# Nanobody mutations against chaperone protein IpgC

The target is chaperone protein IpgC: MSILDFEWTAVSKAGGAIEQLLPVLDNMFESLKEQGVLDDSTHSALRSGILPKFALSISDAELERRLREGYDFLCVGDVGKAAVSFERLCRLDPLEGRYLYALSTTFQIRGQFEVAAKLYVMSIALGVGGADPHVRLGECLMASNEFSEAKDVLDHAIELAGSDPAQSVAERRARKLRTIVSGKVLAS

The starting nanobody, numbered sequentially along its chain: QVQLQESGGGLVQAGGSLRLSCTTSGFVYDDIIVSWFRQAPGEEREFVGAIDVADGDTDYADSVKGRFTISRDNAKNTFYLQMNSLKTEDTAVYYCAAIVGGPSNRAEDYFYWGQGTQVTVSS

Predicted complex (target, then binder):
């Protein structure tokens, strides 16, 4: 059974309509909560729309500085501190897809590819656009031996990038990965 | 501290060549993309090209493809932009930038930037 069969299908078809995606996001939050990745307070904030960043009067500029701090930890190889930084951002604003994207990279680095894949799907559902999150999702699916689904996601990434010259780097990487995935499918 | 520093800008005649350098420091993690952007007066920053540090693959904007080449000095954490057959429309401030994680041609996705180096192509 695919780790993302239902959720990816729903997200890929929704066309960015967040209200249509809230039930899918709720189910994915529940799944990640069961795995100890996200907590009840983050899930409650998603359901209520009452974001802790507002209650704590945290400015957008401060949130951006904290996001950069998490990436600084990644750059120096401190994946653990990076993950803590990104998890705290997700608590402050669970509707900001960039924070879920950042958190997902820490799970991918740690080899927790199923968790990472779910977080990347959630980031896409919350508006992280373009081919980049799809390429990352494809990498996680490949690492989980989900080669058929990885190929589908990478084909989607290529389609998204092919009409936008600003995404040529992501397109090239998606095509390289798709070639590898096609070889894996044929060899099985 | 993550830092990027450009050098090698200057004045060059149309049809000439110039080589820019971007020295990076503070990166331990190999999953980075190093990119060149340029900005002419009154314009938005325009993607020029990128190199994926992990595998060395490169990509270029159509306007510079075949004329510009990105390479890396393996020993020095230095990236080069070789610019050949320069045109007056290549006149701009050139920036190197870096992103951790996923590939992007979009300037707003980059957290780390150099200060820029001026390239002026005279006719």
């Amino acid at each position: 059974m695919s780790i993302l069969d239902f959720e990816w299908t729903a997200v890929s078809k929704a066309g960015g309509a967040i209200e249509q995606l809230l039930p899918v996001l709720d189910n994915m939050f529940e799944s990640l909560k069961e795995q100890g990745v996200l907590d009840d307070s983050t899930h409650s904030a998603l359901r209520s729309g009452i974001l802790p960043k507002f209650a704590l009067s945290i400015s957008d500029a401060e949130l951006e500085r904290r996001l950069r701090e998490g990436y600084d930890f990644l750059c120096v190889g401190d994946v653990g501190k990076a993950a803590v930084s990104f998890e705290r951002l997700c608590r402050l604003d669970p509707l900001e897809g960039r924070y879920l994207y950042a958190l997902s990279t820490t799970f991918q680095i740690r080899g927790q590819f199923e968790v990472a894949a779910k977080l990347y799907v959630m980031s896409i559902a919350l508006g992280v656009g373009g081919a980049d999150p799809h390429v990352r999702l494809g990498e996680c699916l490949m690492a989980s031996n989900e080669f058929s689904e990885a190929k589908d996601v990478l084909d989607h990434a290529i389609e998204l990038a092919g009409s936008d010259p600003a995404q040529s780097v992501a397109e090239r990487r998606a095509r390289k990965l798709r070639t590898i995935v096609s070889g894996k499918v044929l060899a099985s | 501290q993550v830092q990027l520093q450009e050098s090698g800008g200057g004045l060059v005649q149309a049809g000439g060549s110039l080589r820019l350098s971007c020295t990076t420091s503070g990166f331990v993690y190999d999953d980075i993309i190093v990119s060149w952007f340029r900005q002419a007066p009154g314009e938005e920053r325009e993607f020029v090209g990128a190199i994926d540090v992990a595998d060395g693959d490169t990509d270029y904007a159509d306007s510079v493809k075949g004329r510009f080449t990105i390479s890396r000095d393996n020993a020095k954490n230095t990236f080069y932009l070789q610019m050949n057959s320069l045109k007056t429309e290549d006149t701009a401030v050139y920036y190197c930038a870096a992103i951790v994680g996923g590939p992007s041609n979009r300037a707003e996705d980059y957290f780390y930037w150099g200060q820029g180096t001026q390239v002026t192509v005279s006719s």

All structures and binding effects described here are computed predictions, not measurements.

## p.Asp31Pro

Q: What does p.Asp31Pro do in the binder's CDR1?

A: It is computed to be unfavorable, so the starting design remains the baseline. Asp31 forms a salt bridge with target Arg136, which proline cannot make. The mutant has no reliable pose, so blaming that loss is an inference.

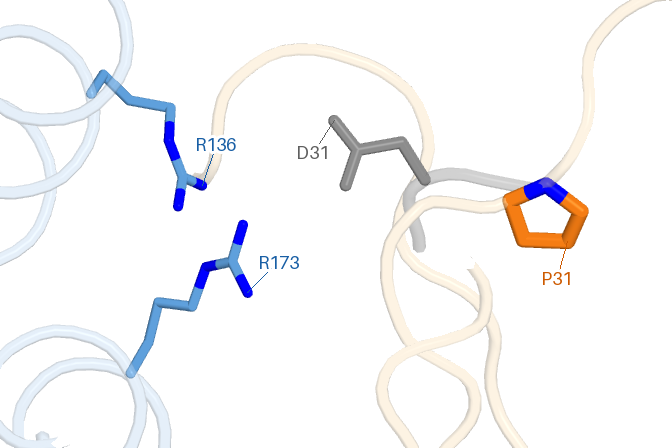
Binder p.Asp31Pro, old side chain gray and new orange, with target Arg136 and Arg173 in blue. In every panel, a dashed line is a polar contact in that particular model; the text counts only contacts that most of the models share.

## p.Val28Thr and p.Asn105Gln

Q: How do p.Val28Thr in CDR1 and p.Asn105Gln in CDR3 fare together?

A: The pair is computed to be unfavorable and is dropped. Val28 rests against target Val76, while Asn105 hydrogen-bonds to the target backbone around Ala166. Added polarity or length could disturb these fits, but the mutant's placement is uncertain.

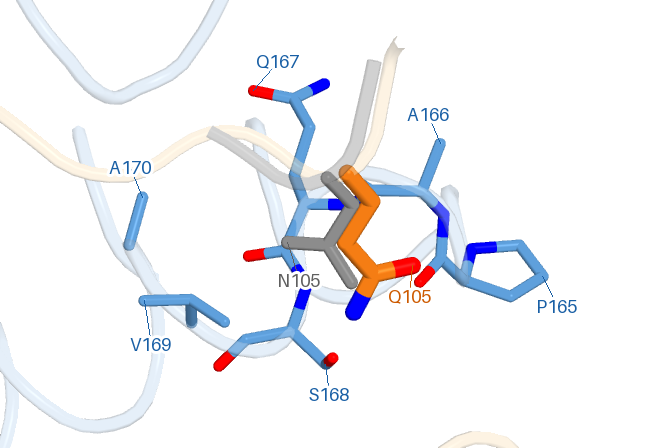
Binder p.Asn105Gln, overlaid on the earlier pose, with target Pro165 through Ala170.

## p.Phe111Trp

Q: Does the larger ring of p.Phe111Trp matter in CDR3?

A: Its computed effect is about neutral, and Phe111 stays. Both rings touch target Leu67 and Tyr71. Tryptophan adds packing and a backbone hydrogen bond to target Arg68, without evident benefit.

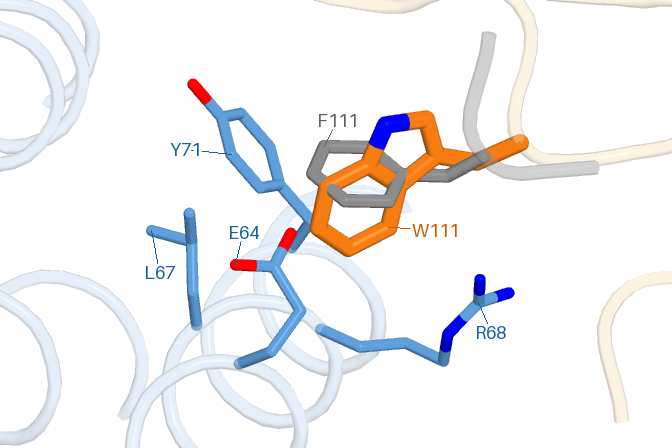
Binder p.Phe111Trp with target Leu67, Arg68 and Tyr71.

## p.Asp55Arg and p.Tyr112Asp

Q: What follows from changing charges with p.Asp55Arg in CDR2 and p.Tyr112Asp in CDR3?

A: The result is computed to be unfavorable, leaving the baseline unchanged. Asp55 pairs with target Lys176, which arginine would probably repel. Tyr112 lies against target Arg68 and Cys75 and hydrogen-bonds to Asp72, an awkward neighbor for another aspartate. Either mutation could be responsible, and no dependable pose emerges.

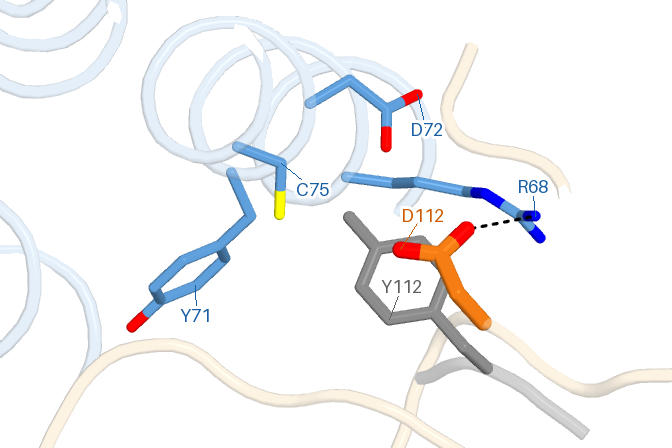
Binder p.Tyr112Asp with target Arg68, Asp72 and Cys75.

## p.Asn105Leu

Q: What happens when p.Asn105Leu makes this CDR3 position nonpolar?

A: The mutation is computed to be strongly favorable and enters the baseline. Asparagine's hydrogen bonds to target Pro165, Ala166, Ser168 and Val169 disappear, while leucine keeps the packing against Ala166 and Val169. Those nonpolar neighbors may suit leucine better, since burying an amide costs it its bonds to water. Elsewhere, binder Tyr29 reaches target Leu74 and binder Gly101 gains a backbone hydrogen bond to target Tyr101, although binder Asp59 loses contacts.

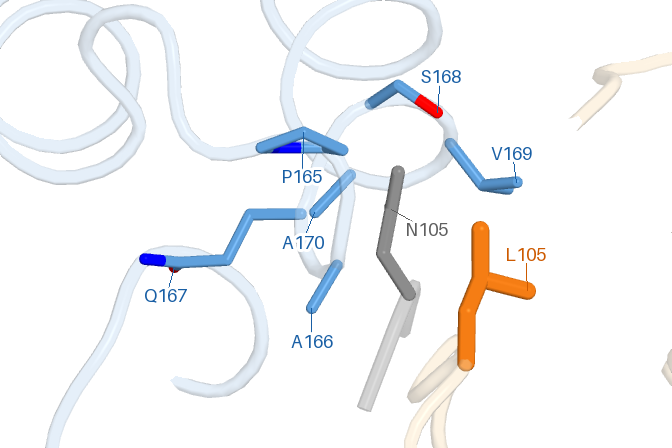
Binder p.Asn105Leu with target Pro165 through Ala170.

## p.Val100Leu and p.Phe111His

Q: How does CDR3 respond to p.Val100Leu with p.Phe111His?

A: Computed to be strongly unfavorable, this mutant is set aside. Leu100 keeps valine's contacts with target Leu74 and Cys75 but loses Tyr71. The more polar His111 no longer touches target Leu67. Poorer packing along this helix is a plausible cause, with neither mutation isolated.

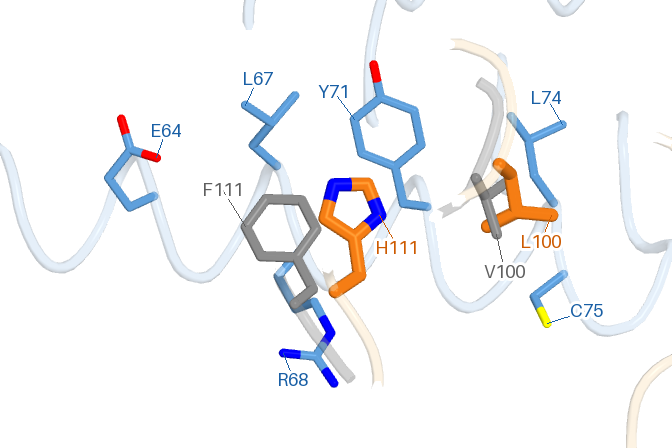
Binder p.Val100Leu and p.Phe111His with target Leu67, Tyr71, Leu74 and Cys75.

## p.Val100Trp

Q: What about p.Val100Trp alone?

A: It is computed to be strongly unfavorable, so valine stays. Val100 nestles against target Tyr71, Leu74 and Cys75. Tryptophan may be too bulky there, though the mutant cannot be placed with confidence.

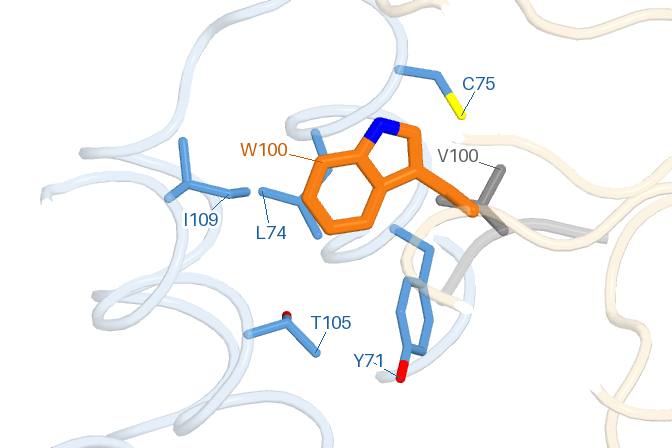
Binder p.Val100Trp with target Tyr71, Leu74 and Cys75.

## p.Gly102Lys and p.Phe111Trp

Q: What comes of combining p.Gly102Lys and p.Phe111Trp in CDR3?

A: The combination is computed to be favorable, and both mutations carry forward. Lys102, like glycine, only grazes target Tyr101 and Asp132. Trp111 keeps the packing against target Leu67, Arg68 and Tyr71 but lacks the baseline's backbone hydrogen bond to Arg68. Binder Val100 and Tyr112 also lose some packing, so the contacts do not explain the gain.

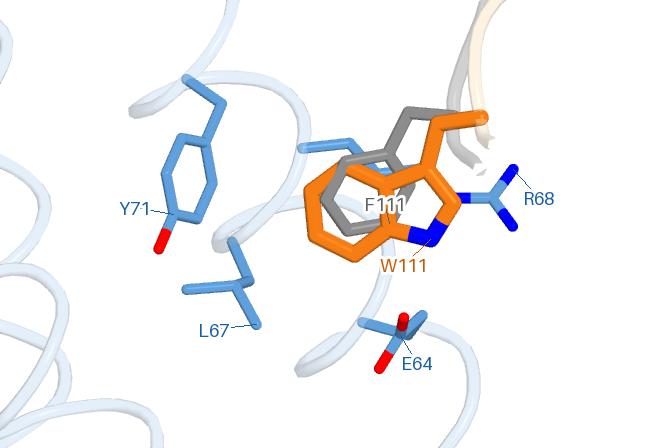
Binder p.Phe111Trp with target Glu64, Leu67, Arg68 and Tyr71.

## p.Tyr29Asn and p.Trp111Leu

Q: What if p.Tyr29Asn in CDR1 and p.Trp111Leu in CDR3 remove aromatic rings?

A: The baseline holds, as the change is computed to be unfavorable. Asn29 retains a backbone hydrogen bond with target Cys75 but gives up tyrosine's packing against Leu74, Cys75 and Ile109. Leu111 still leans on target Tyr71 but stops packing against Leu67 and Arg68. Contacts gained elsewhere apparently do not compensate.

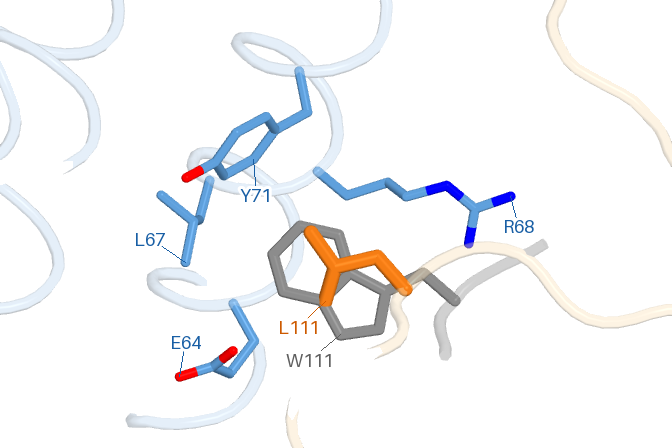
Binder p.Trp111Leu with target Leu67, Arg68 and Tyr71.

## p.Asp52Glu and p.Thr58Ala

Q: Do p.Asp52Glu and p.Thr58Ala make a difference in CDR2?

A: They are computed to be roughly neutral and are not kept. Glu52 preserves aspartate's contact with target Val169 and salt bridge to Arg173, adding a bridge to Arg172. Binder position 58 only brushes that arginine either way. An extra salt bridge need not improve predicted binding.

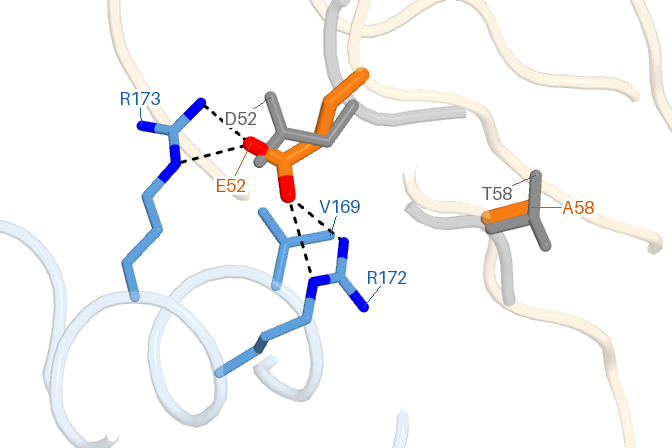
Binder p.Asp52Glu and p.Thr58Ala with target Val169, Arg172 and Arg173.

## p.Tyr29Glu and p.Lys102Phe

Q: How does a mutant carrying p.Tyr29Glu and p.Lys102Phe compare?

A: It is computed to be unfavorable and goes no further. Glu29 stays on target Cys75 but loses Leu74 and Ile109. Phe102 sits more closely than lysine against target Tyr101 and Asp132. The lost nonpolar contacts may outweigh that gain.

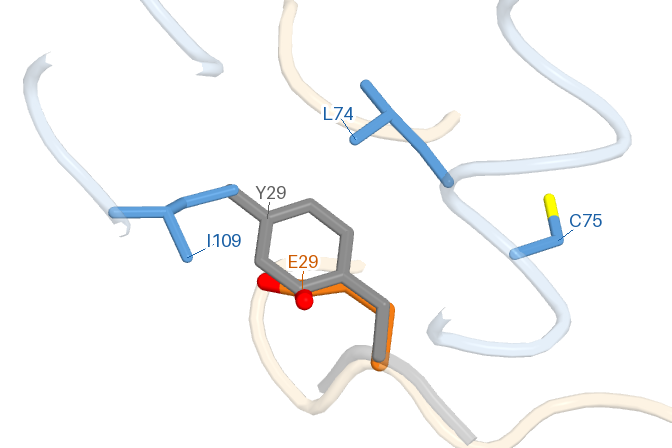
Binder p.Tyr29Glu with target Leu74, Cys75 and Ile109.

## p.Tyr29His and p.Ser104Asp

Q: What is the effect of p.Tyr29His alongside p.Ser104Asp in CDR3?

A: The computed effect is strongly unfavorable, and neither is retained. Histidine may cover target Leu74, Cys75 and Ile109 less well than tyrosine. Ser104 hardly reaches target Ala166, so its contacts explain little. No trustworthy pose is available to test either mutation's role.

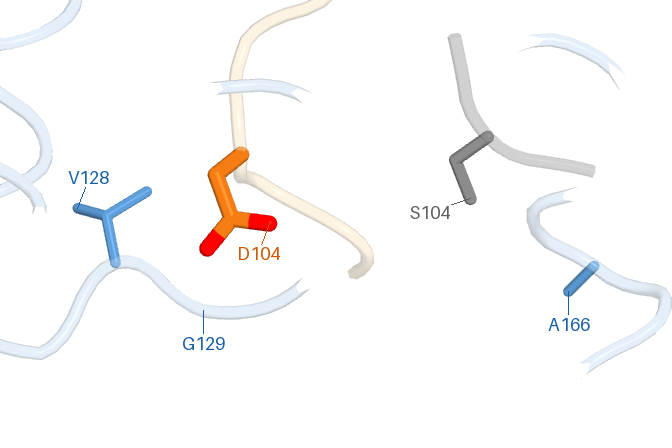
Binder p.Ser104Asp, overlaid on the earlier pose, with target Val128, Gly129 and Ala166.

## p.Gly101Phe and p.Trp111Phe

Q: Where do p.Gly101Phe and p.Trp111Phe, both in CDR3, lead?

A: Together they are computed to be favorable and set a new baseline. Binder Phe101 keeps glycine's backbone hydrogen bond to target Tyr101, adds another to Arg136, and settles against target Leu74, Thr105 and Ile109. Meanwhile, binder Tyr29 loses target Leu74 and its backbone bond with Cys75. Phe111 touches the same residues as tryptophan. Filling the space beside glycine plausibly helps, though that mutation is not tested alone.

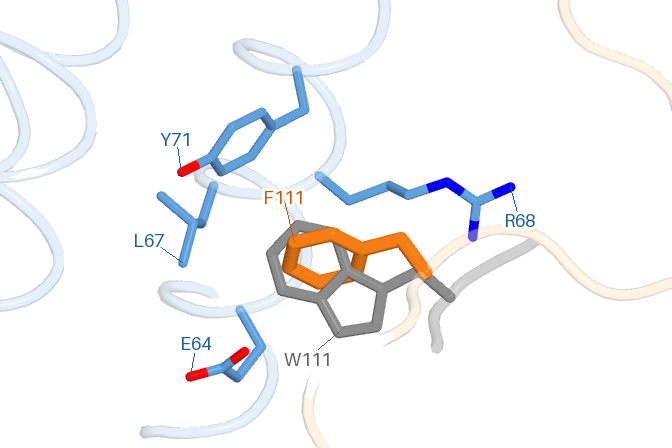
Binder p.Trp111Phe with target Leu67, Arg68 and Tyr71.

## p.Asp31Leu and p.Arg106Ser

Q: What happens when p.Asp31Leu in CDR1 and p.Arg106Ser in CDR3 remove charges?

A: This mutant is computed to be strongly unfavorable and is discarded. In the baseline, Asp31 bridges to target Arg136 and Arg173, and binder Arg106 to target Asp132. Neutral replacements cannot form these pairs, a likely explanation despite the unresolved pose.

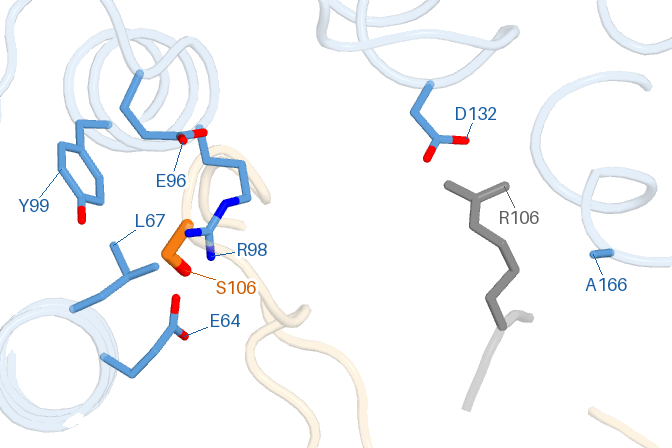
Binder p.Arg106Ser, overlaid on the earlier pose, with target residues including Asp132 and Ala166.

## p.Lys102Phe and p.Leu105Asn

Q: How does p.Lys102Phe fare with p.Leu105Asn?

A: The pair is computed to be strongly unfavorable, so the baseline stands. Phe102 adds target Val128 to lysine's contacts. Asn105 regains hydrogen bonds to target Pro165 and Ser168 but loses Val169. This fits the earlier preference for leucine, although Phe102 may share the blame.

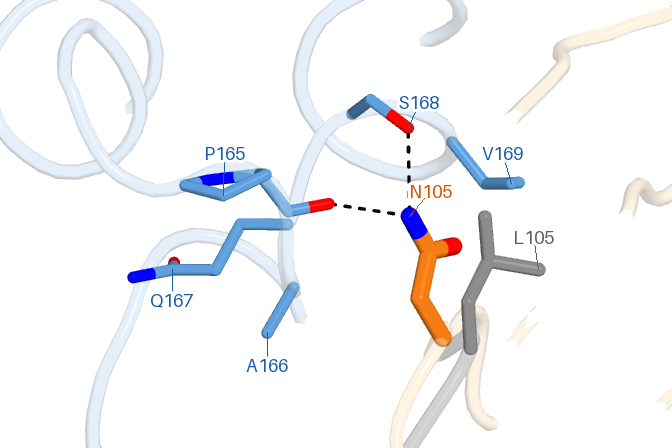
Binder p.Leu105Asn with target Pro165 through Val169.

## What IpgC wants from a binder

The best design carries p.Gly101Phe, p.Gly102Lys and p.Asn105Leu, and is computed to be far more favorable than the start: QVQLQESGGGLVQAGGSLRLSCTTSGFVYDDIIVSWFRQAPGEEREFVGAIDVADGDTDYADSVKGRFTISRDNAKNTFYLQMNSLKTEDTAVYYCAAIVFKPSLRAEDYFYWGQGTQVTVSS

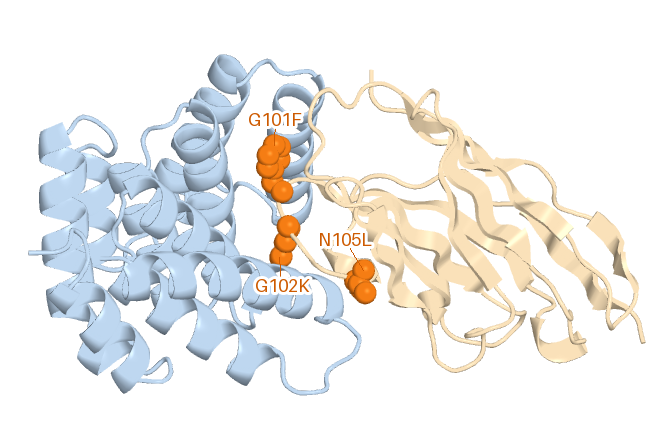
The final complex, target pale blue and binder pale orange, with side chains that differ from the start as orange spheres.

The predictions favor nonpolar packing by CDR3. The clearest case is binder Leu105 against target Ala166 and Val169. They also favor a compact Val100 against target Tyr71 and Cys75, and designs with binder Tyr29 and Phe101 near target Ile109. Binder position 111 takes phenylalanine or tryptophan against target Leu67 and Tyr71, with binder Tyr112 alongside.

Around this packing, the favored design matches charges. Binder Asp31, Asp52, Asp55, Asp57 and Asp59 face the target's basic patch of Arg136, Arg172, Arg173 and Lys176, while binder Arg106 meets target Asp132.

The predictions argue against enlarging binder position 100 or placing an amide at 105. From paired mutations only, they also discourage smaller side chains at 29, 111 and 112, and removing or reversing the matched charges.